# A minibinder at the surface of a DUF1828 domain

The binder covers a patch of a DUF1828 domain-containing protein from the Terrabacteria group. Helices supply hydrophobic and aromatic side chains mixed with charged ones, and two loops border them with largely polar groups.

Target sequence: MTIINLMQAYELDKLSKLDFTDGEILHTLQTGDVSVWQEKVPNYEFSETMALYQEGEQIFIDALHGNYSIKYVTLPGIKRLLYIRFQLEEGKDYQLLETGIQHLTCDEEVIAKLQHMLSTNWSLAKQVDGTYSIFVK

Starting binder, 65 residues: NVYAELKKLLKSMTLEQLREFFRKYPSDVDIDLEADPSGIIAEVIEFFTEEQIKEYVELAKEYLN

This is the structural model for those sequences.
Amino acid sequence: MTIINLMQAYELDKLSKLDFTDGEILHTLQTGDVSVWQEKVPNYEFSETMALYQEGEQIFIDALHGNYSIKYVTLPGIKRLLYIRFQLEEGKDYQLLETGIQHLTCDEEVIAKLQHMLSTNWSLAKQVDGTYSIFVK
Amino acid sequence: NVYAELKKLLKSMTLEQLREFFRKYPSDVDIDLEADPSGIIAEVIEFFTEEQIKEYVELAKEYLN
Repeated sequence: MTIINLMQAYELDKLSKLDFTDGEILHTLQTGDVSVWQEKVPNYEFSETMALYQEGEQIFIDALHGNYSIKYVTLPGIKRLLYIRFQLEEGKDYQLLETGIQHLTCDEEVIAKLQHMLSTNWSLAKQVDGTYSIFVK
Repeated sequence: NVYAELKKLLKSMTLEQLREFFRKYPSDVDIDLEADPSGIIAEVIEFFTEEQIKEYVELAKEYLN
């Protein structure tokens, strides 16, 4: 399981939504010039993406497709990832609390992916009513 | 660009400096100061508006002087 930081997770998600093929992404990284991506997403340098690619091409491809866990995810980070990765919204699909998330309603496939993505300090648990909660252990 | 500049300035801070900086100049964005530096900076880059980025570039320069 590839372990990445929160910035890498954000960069990879932005990149995955730009409609490039894996081959196009790898070619861009091989040139060392990510300006095409920066023009489309100006707030990101994609330097953390480059660093991940330099660890290994297969590691990078796996992470690009969401096969990673996040070393230190924050509560705002969880909220953001639920939105950008799974289109789950606060007040619609879950309730945000000071210390976590409750009443999360989504498919079991999403839950399985979340379980892998969350850093080990977070507990993902199914509640009696069939919804899920995410709280710090 | 201004995002890259702010990122560079924040990355030059120690974790304690980064926490002190955002306590001194709190934003309306809810930044988890218990996170590591990568997490704190990620929240800034993702959630700050461009205007906030420009403002915080100047604040970071002043803080580091």

Initially, the binder's helix 3 lies against target L6, M7, Y10, K14, Y44 and R80. The loop preceding it meets target Y72 and T74, while helix 1 runs along target P42, N43, E45, S47 and E48. All structures and changes in binding described here come from computation, and no measurement has confirmed them. Each trial mutates the reference, meaning the best design so far, and is compared with it.

## Helix 3 and the target's Y10 and R80

Trial 1 combines E46H and F47Y and is predicted to bind worse. In the reference, binder E46 forms salt bridges with target K14 and R80 and a hydrogen bond to Y44, while binder F47 rests on R80. The variant cannot be placed reliably, but a mostly neutral histidine would presumably forfeit those salt bridges.

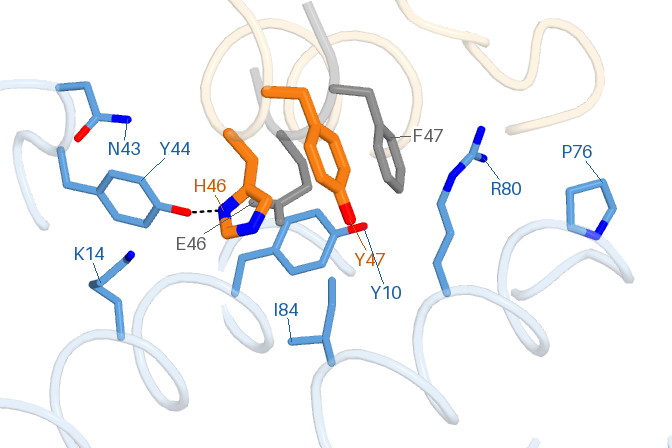
E46H and F47Y near target Y10, K14, Y44 and R80, with old side chains gray, new ones orange and target residues blue. The close-ups each come from a single predicted structure, whose polar contacts are dashed; the text goes by what most predictions agree on, which may be fewer bonds.

In trial 2, A42M and E43R are predicted to destabilize the complex. Binder A42 sits against target L6, M7 and Y10, and binder E43 hydrogen-bonds to Y10 and T74. No dependable pose emerges; methionine may crowd the site, and arginine brings a like charge near target R80.

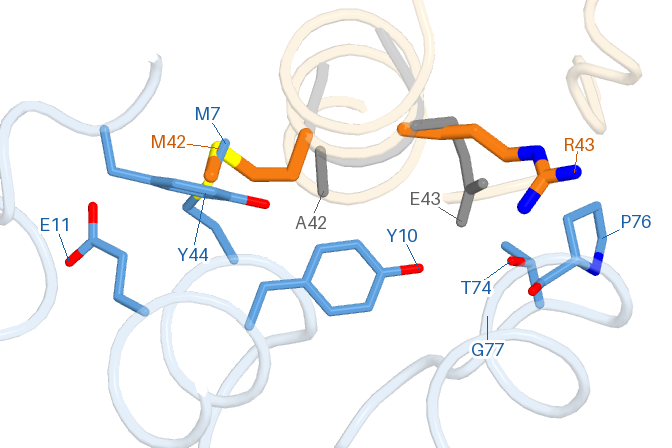
A42M and E43R, laid onto the earlier pose, near target M7, Y10 and T74.

Trial 3, with K11Y and E43D, is predicted to bind far better and becomes the reference. In helix 1, tyrosine trades lysine's salt bridge with target E48 for a hydrogen bond. The shorter aspartate gives up target T74 and P76, keeps its hydrogen bond to Y10, and gains packing and a salt bridge with R80. That pairing may contribute, although the two mutations cannot be separated.

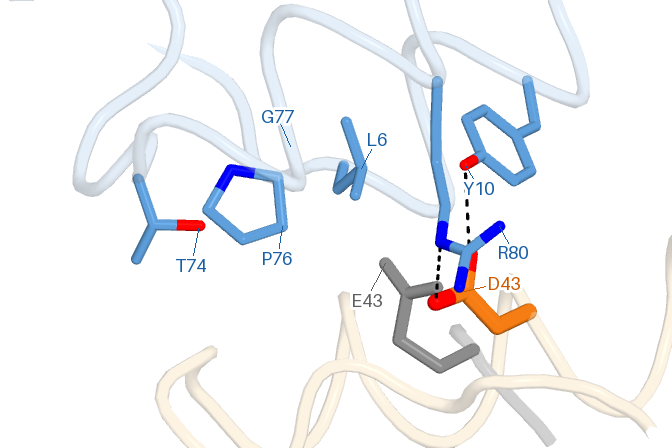
E43D with target Y10, T74, P76 and R80.

## Helix 3 and the preceding loop

Trial 4 introduces D32S and E46A, which are predicted to destabilize the complex greatly. In the loop, serine loses D32's hydrogen bond to target T74 and only grazes P76. Alanine still touches target Y10 but loses E46's contacts with K14, Y44 and I84. Removing polar links at both sites plausibly explains the result.

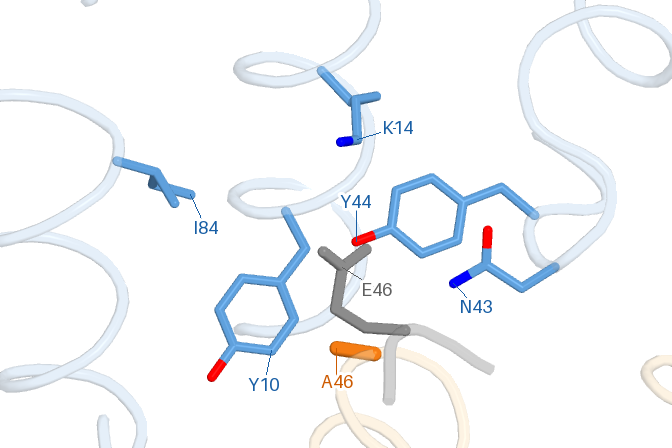
E46A with target Y10, K14, Y44 and I84.

With A4V and E46F, trial 5 is predicted to bind far worse. Binder A4 in helix 1 lies against target E45. The variant's placement is uncertain, but phenylalanine can supply neither E46's salt bridge to target K14 nor its hydrogen bond to Y44.

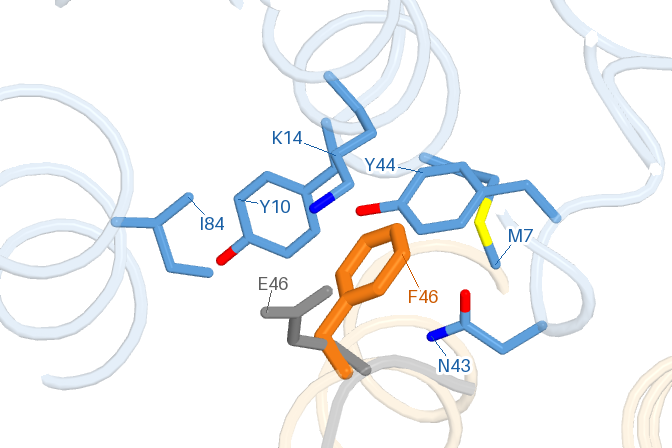
E46F with target Y10, K14, Y44 and I84.

The mutations of trial 6, A35F and D43N, are predicted to destabilize the complex. Phenylalanine reaches from the loop to target L6, whereas alanine only brushed T74. Asparagine preserves the hydrogen bond to target Y10 but loses the salt bridge and packing with R80, suggesting that charge matters here. Binder Y11 also releases target E48.

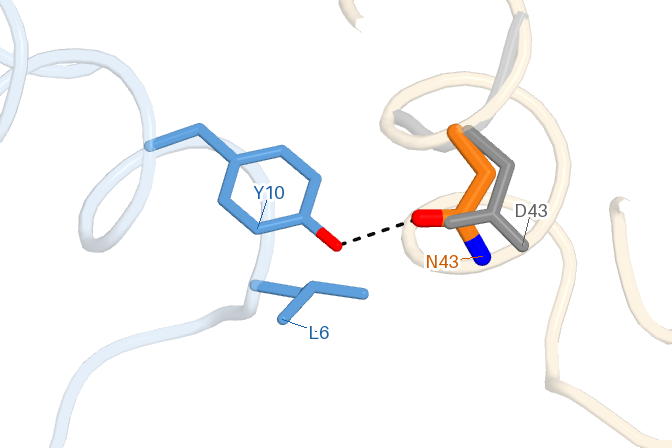
D43N near target L6 and Y10, with the old binder laid onto the new pose.

Trial 7 pairs A42Q with E46D and is predicted to bind far worse. No reliable pose is found. Glutamine puts a larger, polar group where alanine meets target M7 and Y10, and aspartate, though still acidic, may be too short to engage both K14 and Y44.

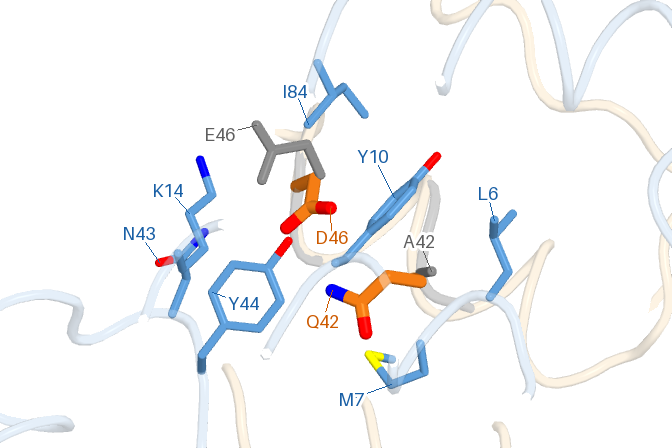
E46D and A42Q, laid onto the earlier pose, near target M7, Y10, K14 and Y44.

A42K and D43W, in trial 8, are predicted to destabilize the complex severely. The new contacts cannot be resolved. Lysine would bring bulk and charge against target M7 and Y10, while tryptophan removes the acid that pairs with R80.

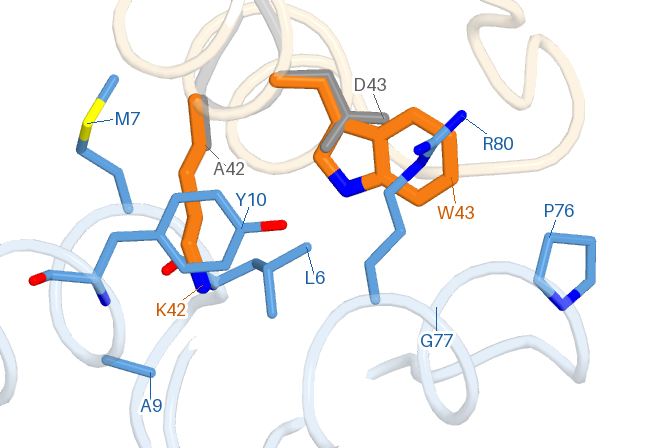
A42K and D43W, laid onto the earlier pose, near target M7, Y10 and R80.

## Helix 1 and the contacts around the target's M7

Trial 9 makes Y11K and R23K and is predicted to bind worse. K11 restores the salt bridge to target E48, while binder S38 loses its packing on target N5. Position 23, in helix 2, has no lasting target contact with either side chain. This suggests that tyrosine suits position 11 better, though R23K could act indirectly.

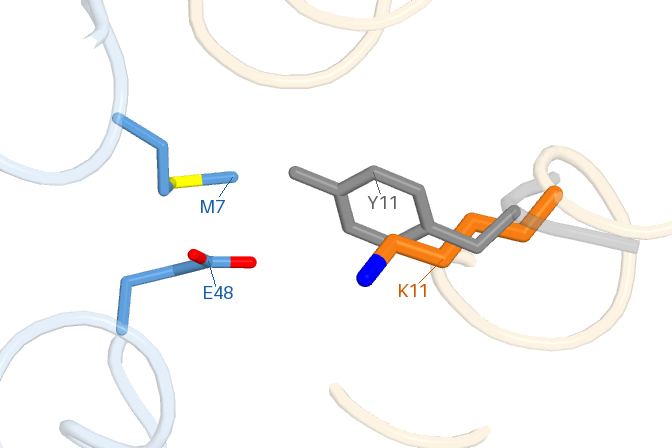
Y11K with target M7 and E48.

In trial 10, D32H and A42L are predicted to bind far worse. The binder has no trustworthy placement. Histidine replaces the loop aspartate that bonds to target T74, and leucine may be too large for alanine's place against M7 and Y10.

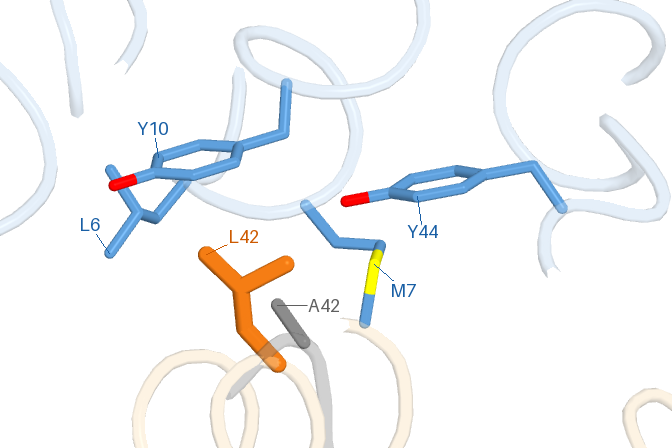
A42L with target L6, M7, Y10 and Y44.

Trial 11 brings S38A and I53V, which are predicted to stabilize the complex and are carried forward. Alanine keeps serine's packing on target N5 but drops its hydrogen bond to the L6 backbone. Position 53, in helix 4, stays off the interface, and binder K7 gains a salt bridge with target E48. Alanine's preference for helices may help, but the local contacts do not explain the gain.

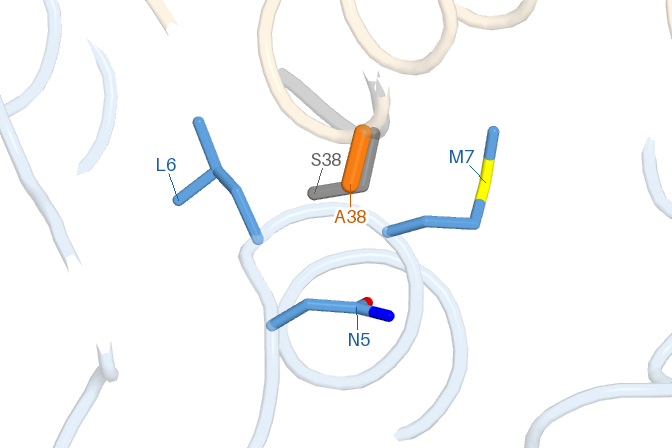
S38A with target N5, L6 and M7.

Carrying K7R and I45V, trial 12 is predicted to bind worse. In helix 1, arginine keeps the salt bridge to target E45 and bonds to the N43 backbone, but loses lysine's links to S47 and E48. Valine retains isoleucine's contacts with target M7, N43 and Y44, so the visible losses lie in helix 1, where binder A4 also leaves target E45.

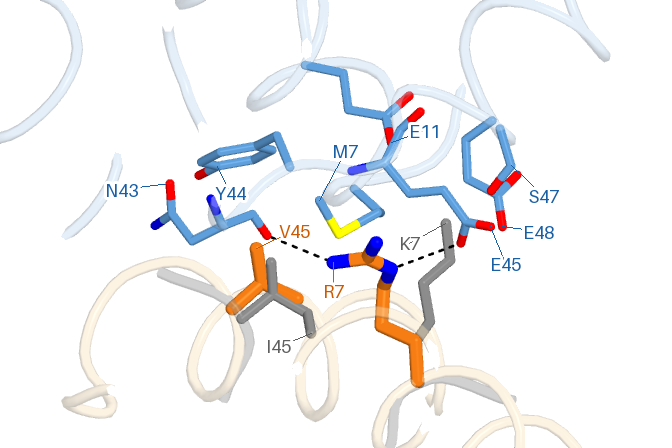
K7R and I45V with target M7, N43, Y44, E45, S47 and E48.

## The loop and helix 3, from the target's Y72 to I84

D30L and D43E, in trial 13, are predicted to destabilize the complex. Leucine leaves the interface, ending the loop's backbone hydrogen bond to target R80. Glutamate keeps the hydrogen bond to target Y10 and the salt bridge to R80, but no longer packs on that arginine. Both mutations thus loosen contact with R80, a possible cause.

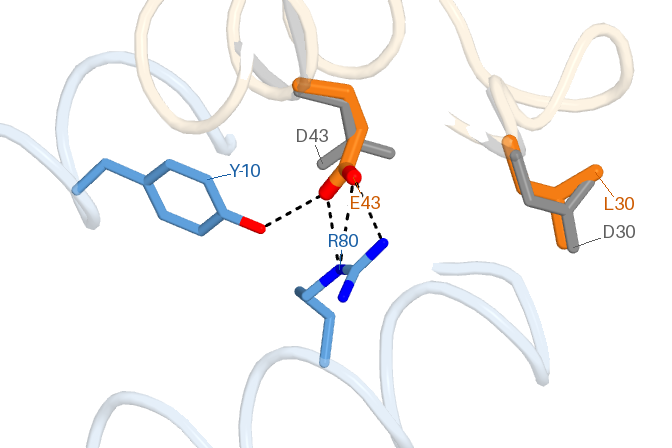
D43E and D30L with target Y10 and R80.

Trial 14 installs E34Y and D43Y and is predicted to bind far worse. Binder Y34 reaches target L6, where glutamate only skimmed Y72 and T74. Y43 scarcely meets target Y10 and loses R80. The loop's contacts also shift: binder L33 takes up target T74 and P76 from D32, and D30 lets go of R80. The new contacts apparently cannot offset these losses.

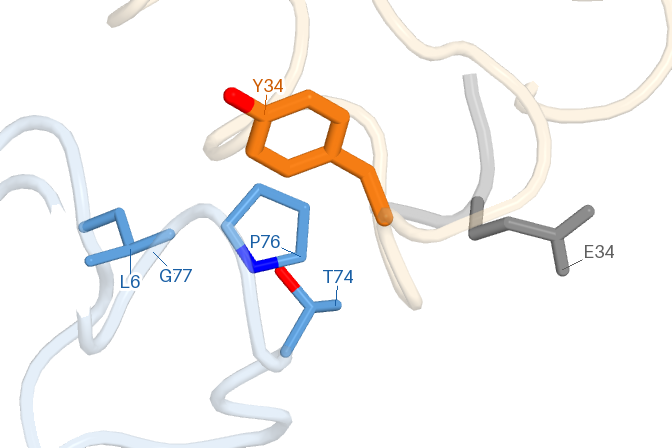
E34Y with target L6, T74 and P76.

For trial 15, D36Y and F47I are predicted to destabilize the complex greatly. In the reference, binder D36 lies on target Y72 and binder F47 on I84. The variant's pose is too uncertain to show which change of shape is responsible.

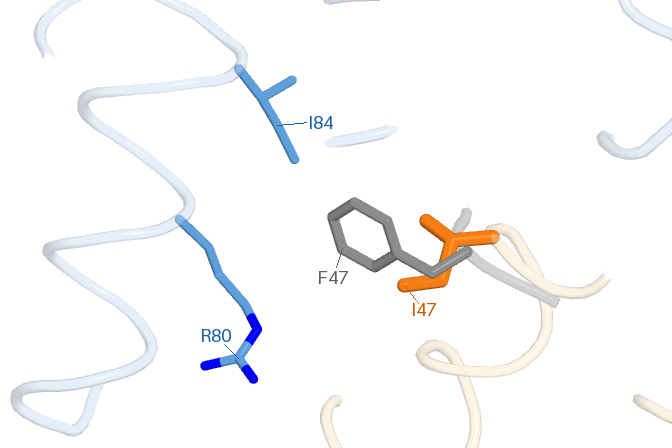
F47I, laid onto the earlier pose, near target R80 and I84.

Trial 16, with P37A and Q52L, is predicted to bind better and becomes the reference. Neither position, in helices 3 and 4 respectively, contacts the target steadily before or after. Elsewhere, binder D32 gains packing on target T74 and E34 a backbone hydrogen bond to Y72, while binder I41 leaves target M7. Removing proline may let the neighbouring loop settle, though Q52L could also contribute.

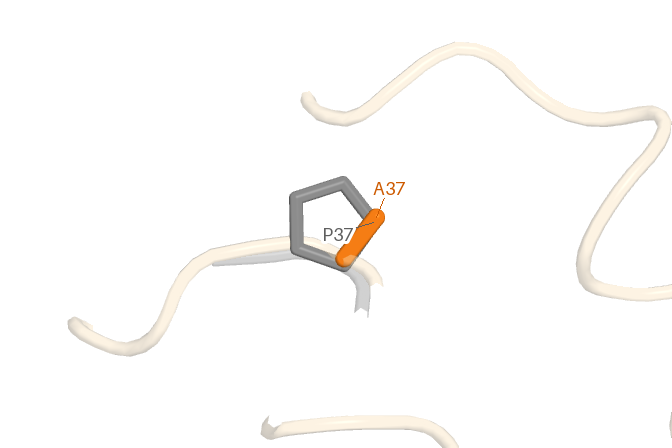
P37A, with no target residue close enough to be drawn.

In trial 17, D32T and E46T are predicted to bind far worse. T32 still packs on target T74 and P76 but loses the hydrogen bond to T74. T46 keeps target Y10 and the hydrogen bond to Y44, yet loses I84 and the salt bridge to K14. A hydroxyl thus seems an incomplete substitute for at least one of these acids.

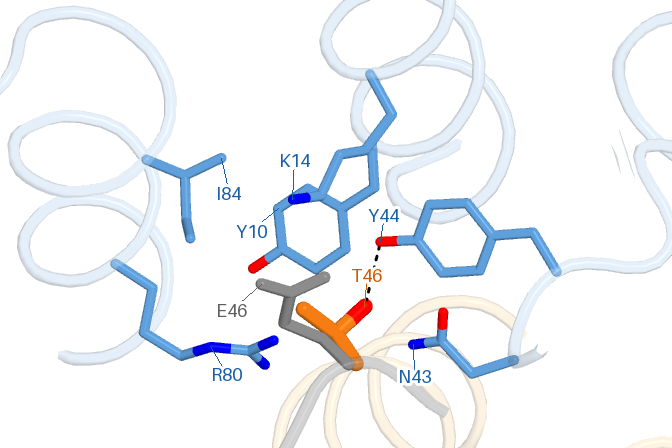
E46T with target Y10, K14, Y44 and I84.

Trial 18 joins K7Q and A42L, and is predicted to destabilize the complex markedly. Glutamine bonds to the target N43 backbone but loses lysine's salt bridges to E45 and E48 and its hydrogen bond to S47. Leucine adds target L6 and Y44 to alanine's contacts, while binder D43 loses its hydrogen bond to Y10. The added bulk may disturb neighbouring contacts.

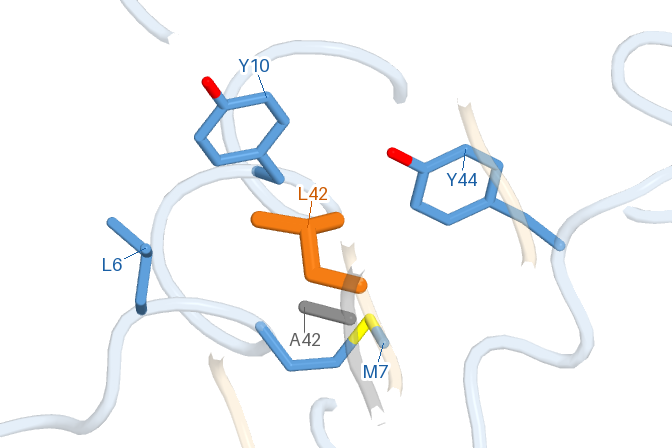
A42L with target L6, M7, Y10 and Y44.

D36M and I45T, in trial 19, are predicted to bind far worse. Methionine packs on target Y72 as aspartate did. Threonine keeps target M7, Y44 and the backbone hydrogen bond to N43, but no longer packs on N43. Binder E34 and D43 lose their hydrogen bonds to target Y72 and Y10, respectively. A smaller, polar residue probably suits the M7 site less well.

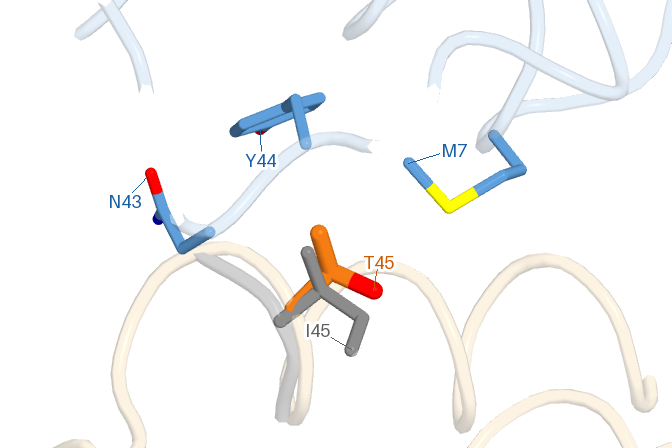
I45T with target M7, N43 and Y44.

## The interface as a whole

The best design is that of trial 16, carrying K11Y, P37A, S38A, E43D, Q52L and I53V. It has a confidently modelled interface and is predicted to bind far better than the starting binder.

Final sequence: NVYAELKKLLYSMTLEQLREFFRKYPSDVDIDLEADAAGIIADVIEFFTEELVKEYVELAKEYLN

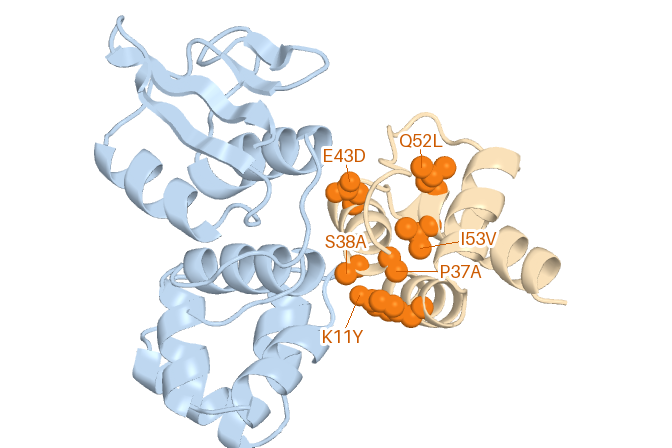
The final complex, with the target pale blue, the binder pale orange and side chains that differ from the start as orange spheres.

Because every trial pairs two mutations, preferences at single positions remain inferences. The predictions favor an interface centred on helix 3, with a short acid at binder position 43 for target Y10 and R80, and a longer one at 46 for K14 and Y44. Around them, they favor a small alanine at 42 against target M7 and Y10, isoleucine at 45 against M7 and Y44, and phenylalanine at 47 against R80 and I84.

At the edges, the favored binder has K7 and Y11 facing the target's acidic E45 and E48 region, loop aspartates at 30, 32 and 36 beside target R80, T74 and Y72, and alanines at 37 and 38. The predictions argue against enlarging position 42, removing the negative charge at 43 or 46, and exchanging polar links for additional bulk.